# Exploring a nanobody's interface with a TlpA family reductase

The target is a TlpA family protein disulfide reductase from Gracilimonas.

Target sequence: MHRAQKEAPATDFEVTLLSGETFRLSDQKGKVVLMNIWATWCPPCREETPELEELYRKYKNEGYVTLGVSIDEQGESVVRPFMEEFDVTYPMYIDTDGTVMDKYGPTMGIPTTYIIGRKGNMRYFTVGAVTKKELEPRIKELLAEES

Starting nanobody, numbered sequentially along the chain: EVQLLESGGGLVQAGDSLRLSCAASGRTDSLGFMGWFRQAPGKEREFVAAINLKIDITYYADSVKGRFTISRDNAKNTVYLQMNSLKPEDTAIYYCAALSSTTGGRNPGDIPIDYWGQGTQVTVSS

Backbone model:
């Protein structure tokens, strides 16, 4: 993973999750947020999903949240079956109208992971599949910081 | 509808520094990415560095990491490539490249460039 050079404030957005709940990034200040840009047709995205779910379940009650941002053009018709297959329980948004990707810009590839610290600043990013071994030390570091 | 104009190329000696500039004009409000590619004689064009214009995240090829720095001014229409510790192997035509912001998906590993500059020559003598 790469450390963000400036630690600039992460660009805010408000979206409706697949659950129907409203998610606003600025409302997550005080928490560590992992934002994962992915798609159901992406093999490395499929490889990392069980480890993202494991981390979410482990840390969600310690001030951590995972937000999945699917770029699937087919929308929930492909994302919902995926979430059922992989037992995904973390918040999921499908960016069919570009609300998130217009603000965050294109990626160098997927999956792409951004990690936002408790103060709402961008702290880490990476392109390509990630593992629990790579992510967990970063999550724990940021959870230990003051909000 | 977007024009890219590179400047700052030239002839330098190994170990020297050089700074390239790329000014974007036209419909620049939709750009999501700007960066640099290079092409040495007899070689394919290769990625050098890029900056995400929405969130200021930077990317580098392994061959230039630690020596080159991409940045932009606050006007958002100009990006710079600071090239330090230049080597003869850095000799190439350097092209500015830009990509529009899009909604929807990107294929893994592919970055379809929408706009190219004309190029500026960088020559590093030993």
């Amino acid at each position: 993973m790469h450390r963000a050079q400036k630690e600039a404030p992460a660009t805010d957005f408000e979206v409706t999750l697949l659950s129907g709940e409203t998610f606003r990034l600025s409302d997550q200040k005080g928490k560590v947020v992992l934002m994962n840009i992915w798609a159901t047709w992406c093999p490395p995205c499929r490889e990392e999903t069980p480890e993202l779910e494991e981390l979410y379940r482990k840390y969600k009650n310690e001030g951590y949240v995972t937000l999945g941002v699917s770029i699937d053009e087919q929308g929930e018709s492909v994302v919902r079956p995926f979430m059922e297959e992989f037992d995904v329980t973390y918040p999921m948004y499908i960016d069919t109208d570009g609300t998130v990707m217009d603000k965050y810009g294109p990626t160098m590839g997927i999956p792409t992971t951004y990690i936002i610290g408790r103060k709402g600043n961008m702290r880490y990013f990476t392109v390509g599949a990630v593992t629990k071994k790579e992510l967990e030390p970063r999550i724990k570091e940021l959870l230990a910081e003051e909000s | 509808e977007v024009q890219l104009l590179e400047s700052g190329g030239g002839l330098v000696q190994a170990g020297d520094s050089l700074r390239l500039s790329c000014a974007a004009s036209g419909r620049t409000d939709s750009l999501g990415f700007m960066g640099w590619f290079r092409q040495a004689p007899g070689k394919e064009r290769e990625f050098v560095a890029a900056i995400n214009l929405k969130i200021d995240i930077t990317y580098y090829a392994d061959s230039v990491k630690g020596r080159f720095t991409i940045s932009r001014d606050n006007a958002k229409n100009t990006v710079y490539l600071q090239m330090n510790s230049l080597k003869p192997e850095d000799t190439a035509i350097y092209y500015c490249a830009a990509l529009s912001s899009t909604t929807g998906g990107r294929n893994p590993g592919d970055i379809p460039i929408d706009y190219w500059g004309q190029g500026t020559q960088v020559t590093v003598s030993s």

Every structure and outcome here comes from computed predictions, with no measured affinities behind them.

## CDR2 and the target's aromatic patch

Suppose I'm considering ordering the G32V, I57W, I111F mutant. Should it bind better or worse than the starting design?

Prediction: Far worse. Originally, binder I57 rests against target Y114 and F125, binder I111 meets target M108, and binder G32 grazes target P106. All three replacements add bulk, so crowding is plausible, but the mutant cannot be placed reliably enough to tell. The starting design remains the current lead.

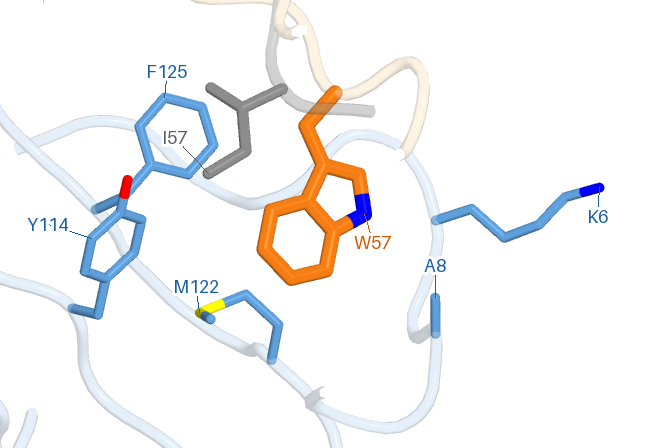
I57W, with the old side chain in gray, the new one in orange, and target residues including Y114, M122 and F125 in blue. The close-ups each come from a single predicted structure, whose polar contacts are dashed; only those that persist from model to model count as bonds in the text.

If you try I57Y, P108T and G109Y, what would you anticipate for binding?

Prediction: A steep decline. Binder I57 again trades its aliphatic side chain for a ring. In CDR3, binder P108 originally sits against target I110, while binder G109 skims target M108 and G109, where tyrosine may lack room. No dependable complex emerges to show which replacement matters.

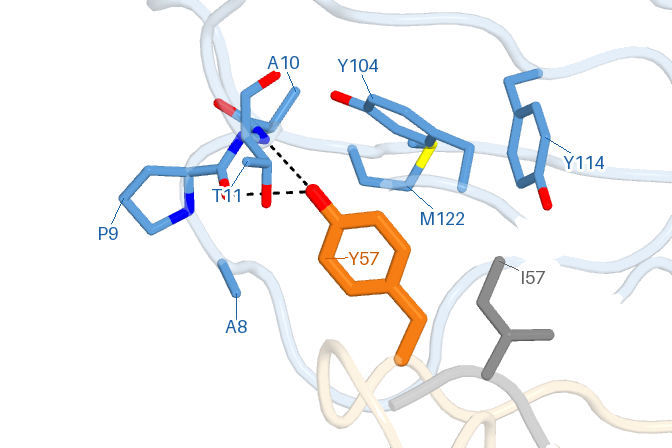
I57Y beside target Y104, Y114 and M122.

Would swapping the current lead for the N52S, I57V, P108Y mutant improve our hit?

Prediction: No, a major setback. Binder N52 hydrogen-bonds to the backbone of target Y104 and P106, which a shorter serine may not reach. The nonpolar contacts of binder I57 and P108 are also at stake, and the new binding geometry is too uncertain to separate these effects.

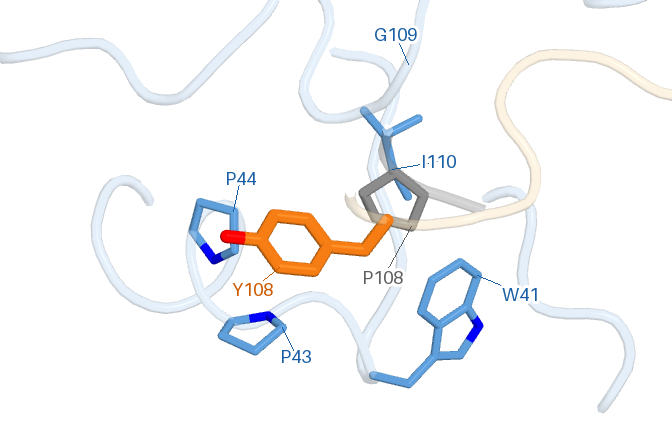
P108Y near target W41, P44 and I110.

Do I55V, T103I and G109A bring about stronger binding?

Prediction: No, binding weakens. Binder I55 spans target Y104 and Y114, whereas valine, a carbon smaller, reaches only Y104. The faint contacts at binder positions 103 and 109 also fade. Lost aromatic packing is a plausible contributor, though it is not isolated.

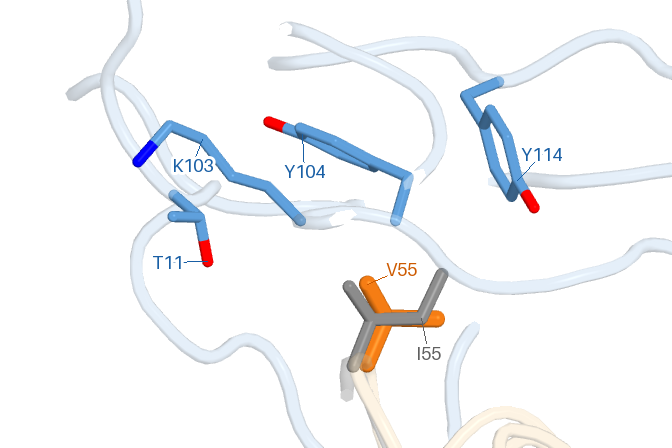
I55V with target K103, Y104 and Y114.

Should I55L alone bind better or worse than the current lead?

Prediction: Much worse. Isoleucine's fit against target Y104 and Y114 gives way to a complex with no trustworthy arrangement. Leucine has the same size and similar hydrophobicity, so this site appears sensitive to where the side chain branches.

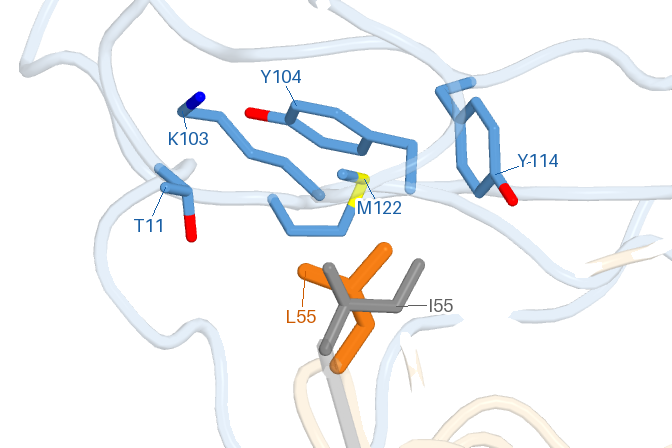
I55L among target Y104, Y114 and M122.

What would you expect from Y59R?

Prediction: A large decline. Binder Y59 lies against target M108, F125 and V127, while the arginine mutant finds no convincing placement. That greasy surface probably suits an aromatic ring and offers little to compensate for burying a charge.

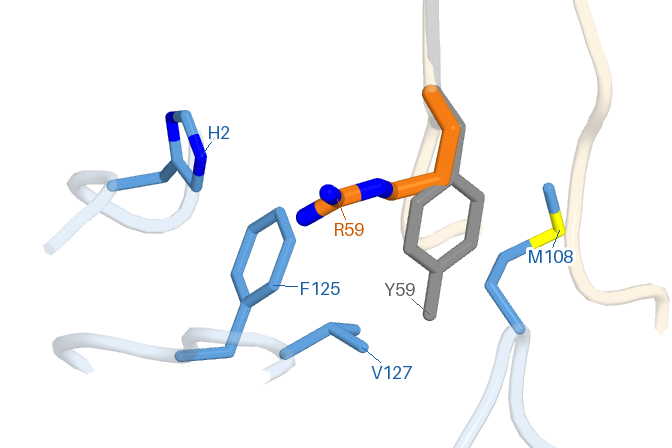
Y59R laid onto the earlier design's pose, with target H2, M108, F125 and V127.

## Around target D95, D102 and P106

Would moving to F33L, T102R and G104R improve our hit?

Prediction: Yes, an improvement. Binder T102 and G104 only brush the target. Now R102 leans on target D102 and forms a salt bridge with it. Binder R104 lies along target I71 and M101 and engages target D95 through a salt bridge and a hydrogen bond to its backbone. Binder L33 keeps phenylalanine's contact with target M108 but lets go of P106.

Long, positive side chains reaching acidic residues offer a likely explanation, although no single replacement can take the credit. All three carry forward into the current lead.

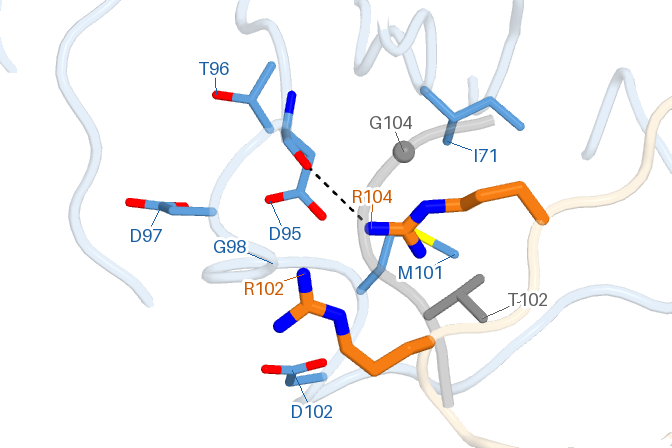
G104R and T102R near target I71, D95, M101 and D102, with the old binder laid onto the new pose.

Do N52W, K54W and R106D strengthen binding?

Prediction: No, binding weakens drastically. Bulky tryptophans replace binder N52, with its hydrogen bonds, and K54, which runs along target K103, Y104 and G105. R106D reverses a charge near target W41. The model cannot settle on a complex, so crowding in CDR2 is only a guess.

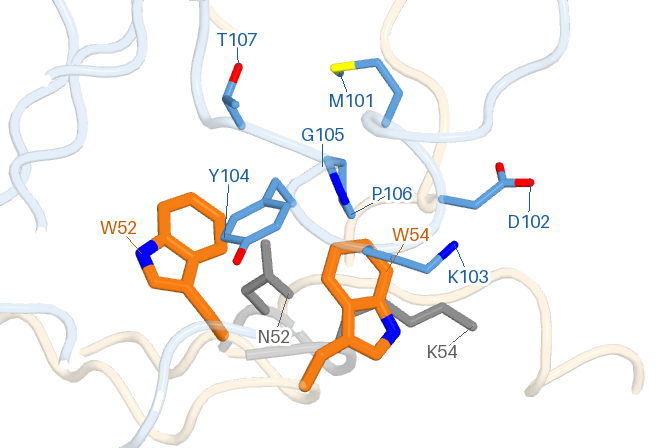
K54W and N52W alongside target K103, Y104, G105 and P106.

If I order the N52F, S101R, G105S mutant, should it bind better or worse?

Prediction: Far worse. Binder F52 reaches target M108 but forfeits the hydrogen bonds to Y104 and P106, and binder K54 slips off target Y104 and G105. Binder S105 stays peripheral. There are gains: binder R101 forms a salt bridge with target D102, binder L33 meets target P106, and binder Y59 meets target H2. These apparently cannot offset the disturbance in CDR2.

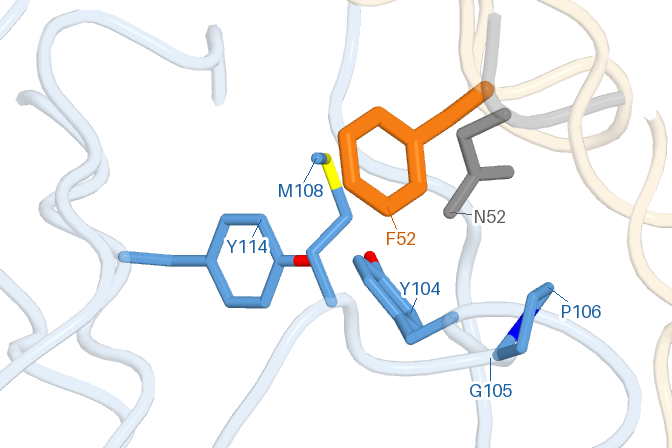
N52F with target Y104, P106 and M108.

What outcome would you anticipate from S100R?

Prediction: Essentially no change. Like serine, arginine only grazes target P106, suggesting that extra charge needs a partner to be useful. Elsewhere, binder L33 gains contact with target P106 and binder R102 hydrogen-bonds to the target D97 backbone, without evident benefit. The current lead keeps S100.

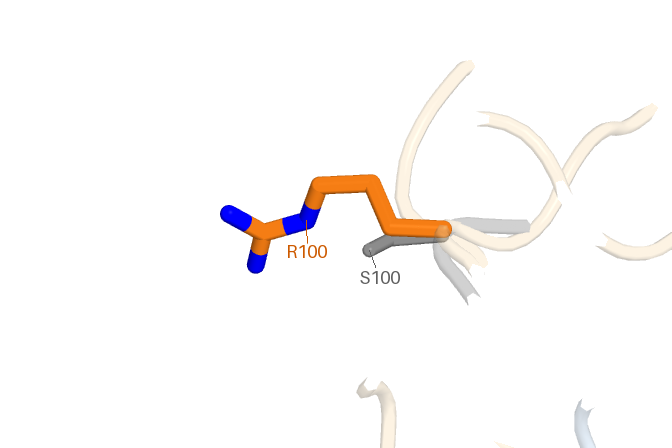
S100R, with no target residue close enough to be drawn.

## CDR3 and the surface near target W41 and I110

Would adopting N107S improve our hit?

Prediction: No, it's a lateral move. Both side chains make only glancing contact with target W41, which may explain the indifference. Binder R104 loses contact with target M101 at no apparent cost. N107 stays.

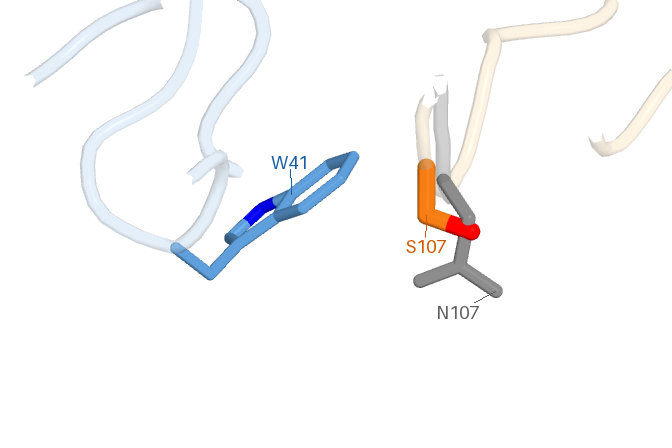
N107S next to target W41.

Does P108V produce stronger binding than the current lead?

Prediction: Yes, stronger binding results. Binder P108 by now rests on target P44, whereas valine settles against target G109. Nearby, binder R106 gains a backbone-to-backbone hydrogen bond with target I110. Removing proline's ring may let the loop adopt this arrangement. Although binder R104 loses its salt bridge to target D95 and its contact with M101, V108 joins the current lead.

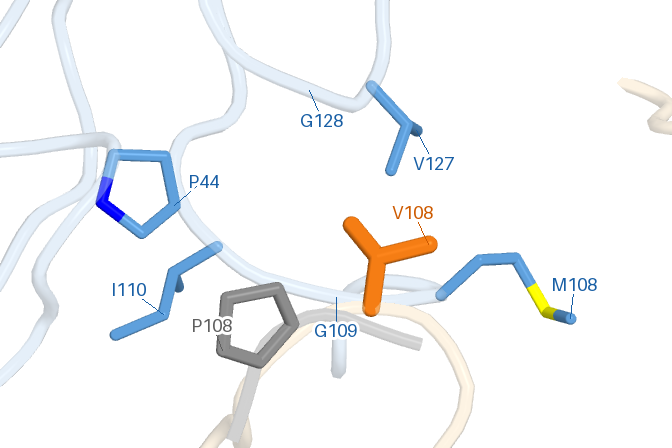
P108V among target P44, G109, I110 and V127.

Should the S100I, R102K, R104S mutant bind better or worse?

Prediction: Worse; binding drops. Binder K102 keeps the positive charge but loses the salt bridge to target D102, hinting that arginine's reach or geometry matters. Binder S104 loses the hydrogen bond to target D95, and the backbone bond to target I110 also disappears. Position 100 remains marginal. Any of these losses could contribute.

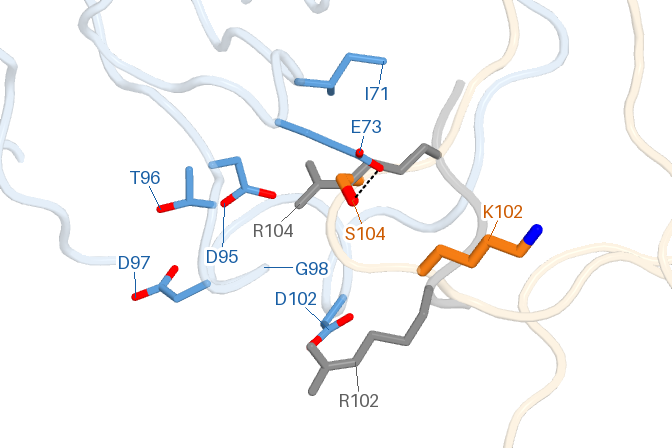
R104S and R102K with target I71, E73, D95 and D102.

If you try R106K, what should happen to binding?

Prediction: Little changes. Lysine preserves the hydrogen bond to target I110, as makes sense for a bond between backbones. Binder R104 recovers its salt bridge with target D95, suggesting that this bridge adds little by itself. The current lead retains R106.

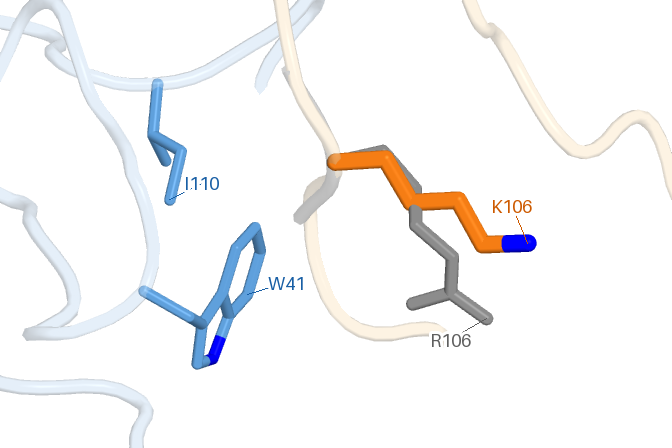
R106K beside target W41 and I110.

## The surface from target M108 to F125

Would switching to L33Y improve our hit?

Prediction: No, a severe setback. Tyrosine keeps leucine's contact with target M108, and adds packing against P106 and a hydrogen bond to its backbone. Yet the bonds from binder N52 to target P106 and from binder R106 to target I110 vanish, and target V127 trades binder Y59 for V108. Since the starting design accommodates phenylalanine here, the added hydroxyl may be what unsettles the neighbors.

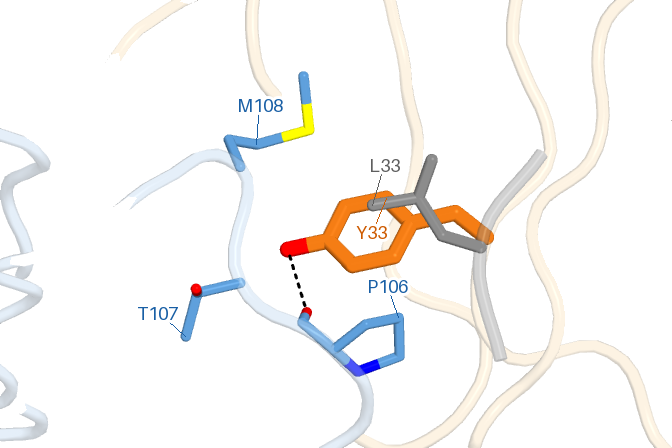
L33Y with target P106, T107 and M108.

Do I57V, R106L and V108P make binding stronger?

Prediction: No, it weakens. Binder I57 covers target Y114, M122 and F125, but valine holds only F125. Restoring proline loosens the contact with target G109, consistent with the earlier P108V result. Binder L106 maintains the backbone bond to target I110, making the other two replacements likelier causes.

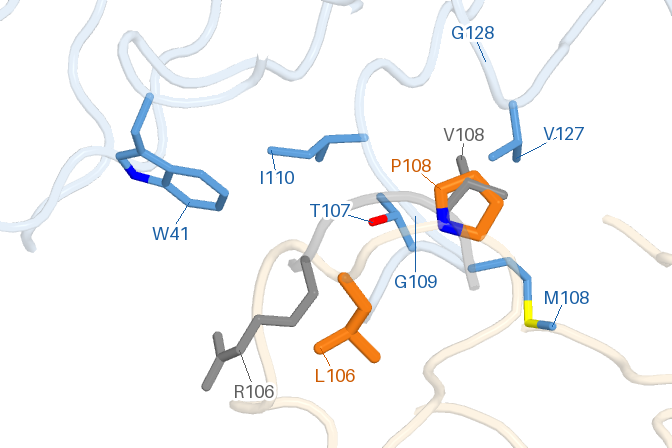
V108P and R106L near target W41, M108, G109 and I110.

Should I expect better or worse binding if I order I57L, S101M and T103L together?

Prediction: Worse. Binder L57 still meets target Y114, M122 and F125, and binder M101 fits more closely than serine, against target D102, G105 and P106. Meanwhile, binder position 103 loses a faint contact and V108 leaves target G109. These mixed changes do not clearly explain the decline.

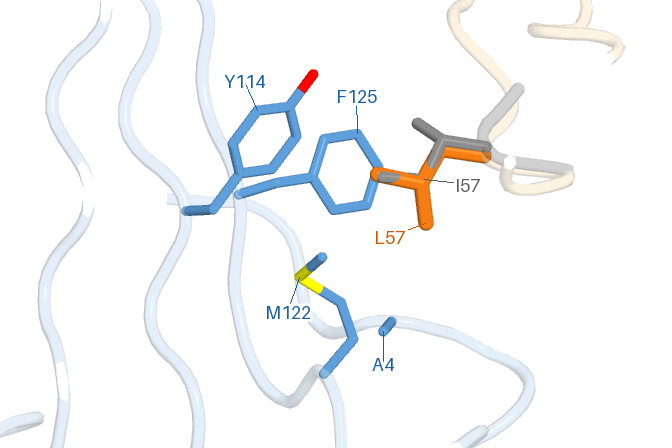
I57L with target Y114, M122 and F125.

## What this target wants from a binder

The best design carries F33L, T102R, G104R and P108V. It is predicted to bind far better than the start, with a confidently modelled interface.

Final sequence: EVQLLESGGGLVQAGDSLRLSCAASGRTDSLGLMGWFRQAPGKEREFVAAINLKIDITYYADSVKGRFTISRDNAKNTVYLQMNSLKPEDTAIYYCAALSSRTRGRNVGDIPIDYWGQGTQVTVSS

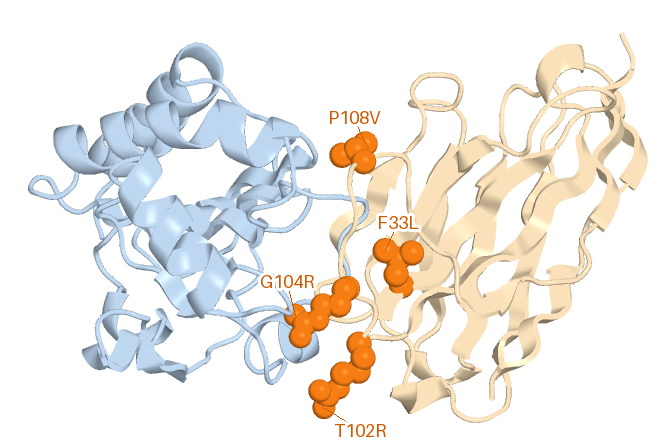
The whole final complex, with the target in pale blue, the binder in pale orange, and side chains that differ from the start as orange spheres.

The predictions favor preserving CDR2. Binder N52 supplies a compact amide for the backbone of target Y104 and P106, with K54 lying alongside. Binder I55, I57 and Y59 provide branched and aromatic side chains for the surface formed by target Y104, Y114, M122, F125 and V127. Single replacements support I55 and Y59 directly, while the evidence for N52 and I57 comes from combinations. Around target M108, the modelled interface uses nonpolar binder residues L33, F47, A50 and I111, and binder L99 covers target P106.

In CDR3, the predictions favor arginines at 102 and 104, reaching target D102 and the D95 backbone, and valine at 108, against target G109. Binder position 106 contributes through its backbone and accepts lysine, while 100 and 107 tolerate the single replacements tried.

They argue against reshaping binder I55, putting arginine at 59 or tyrosine at 33, and pursuing new contacts at the expense of N52's hydrogen bonds.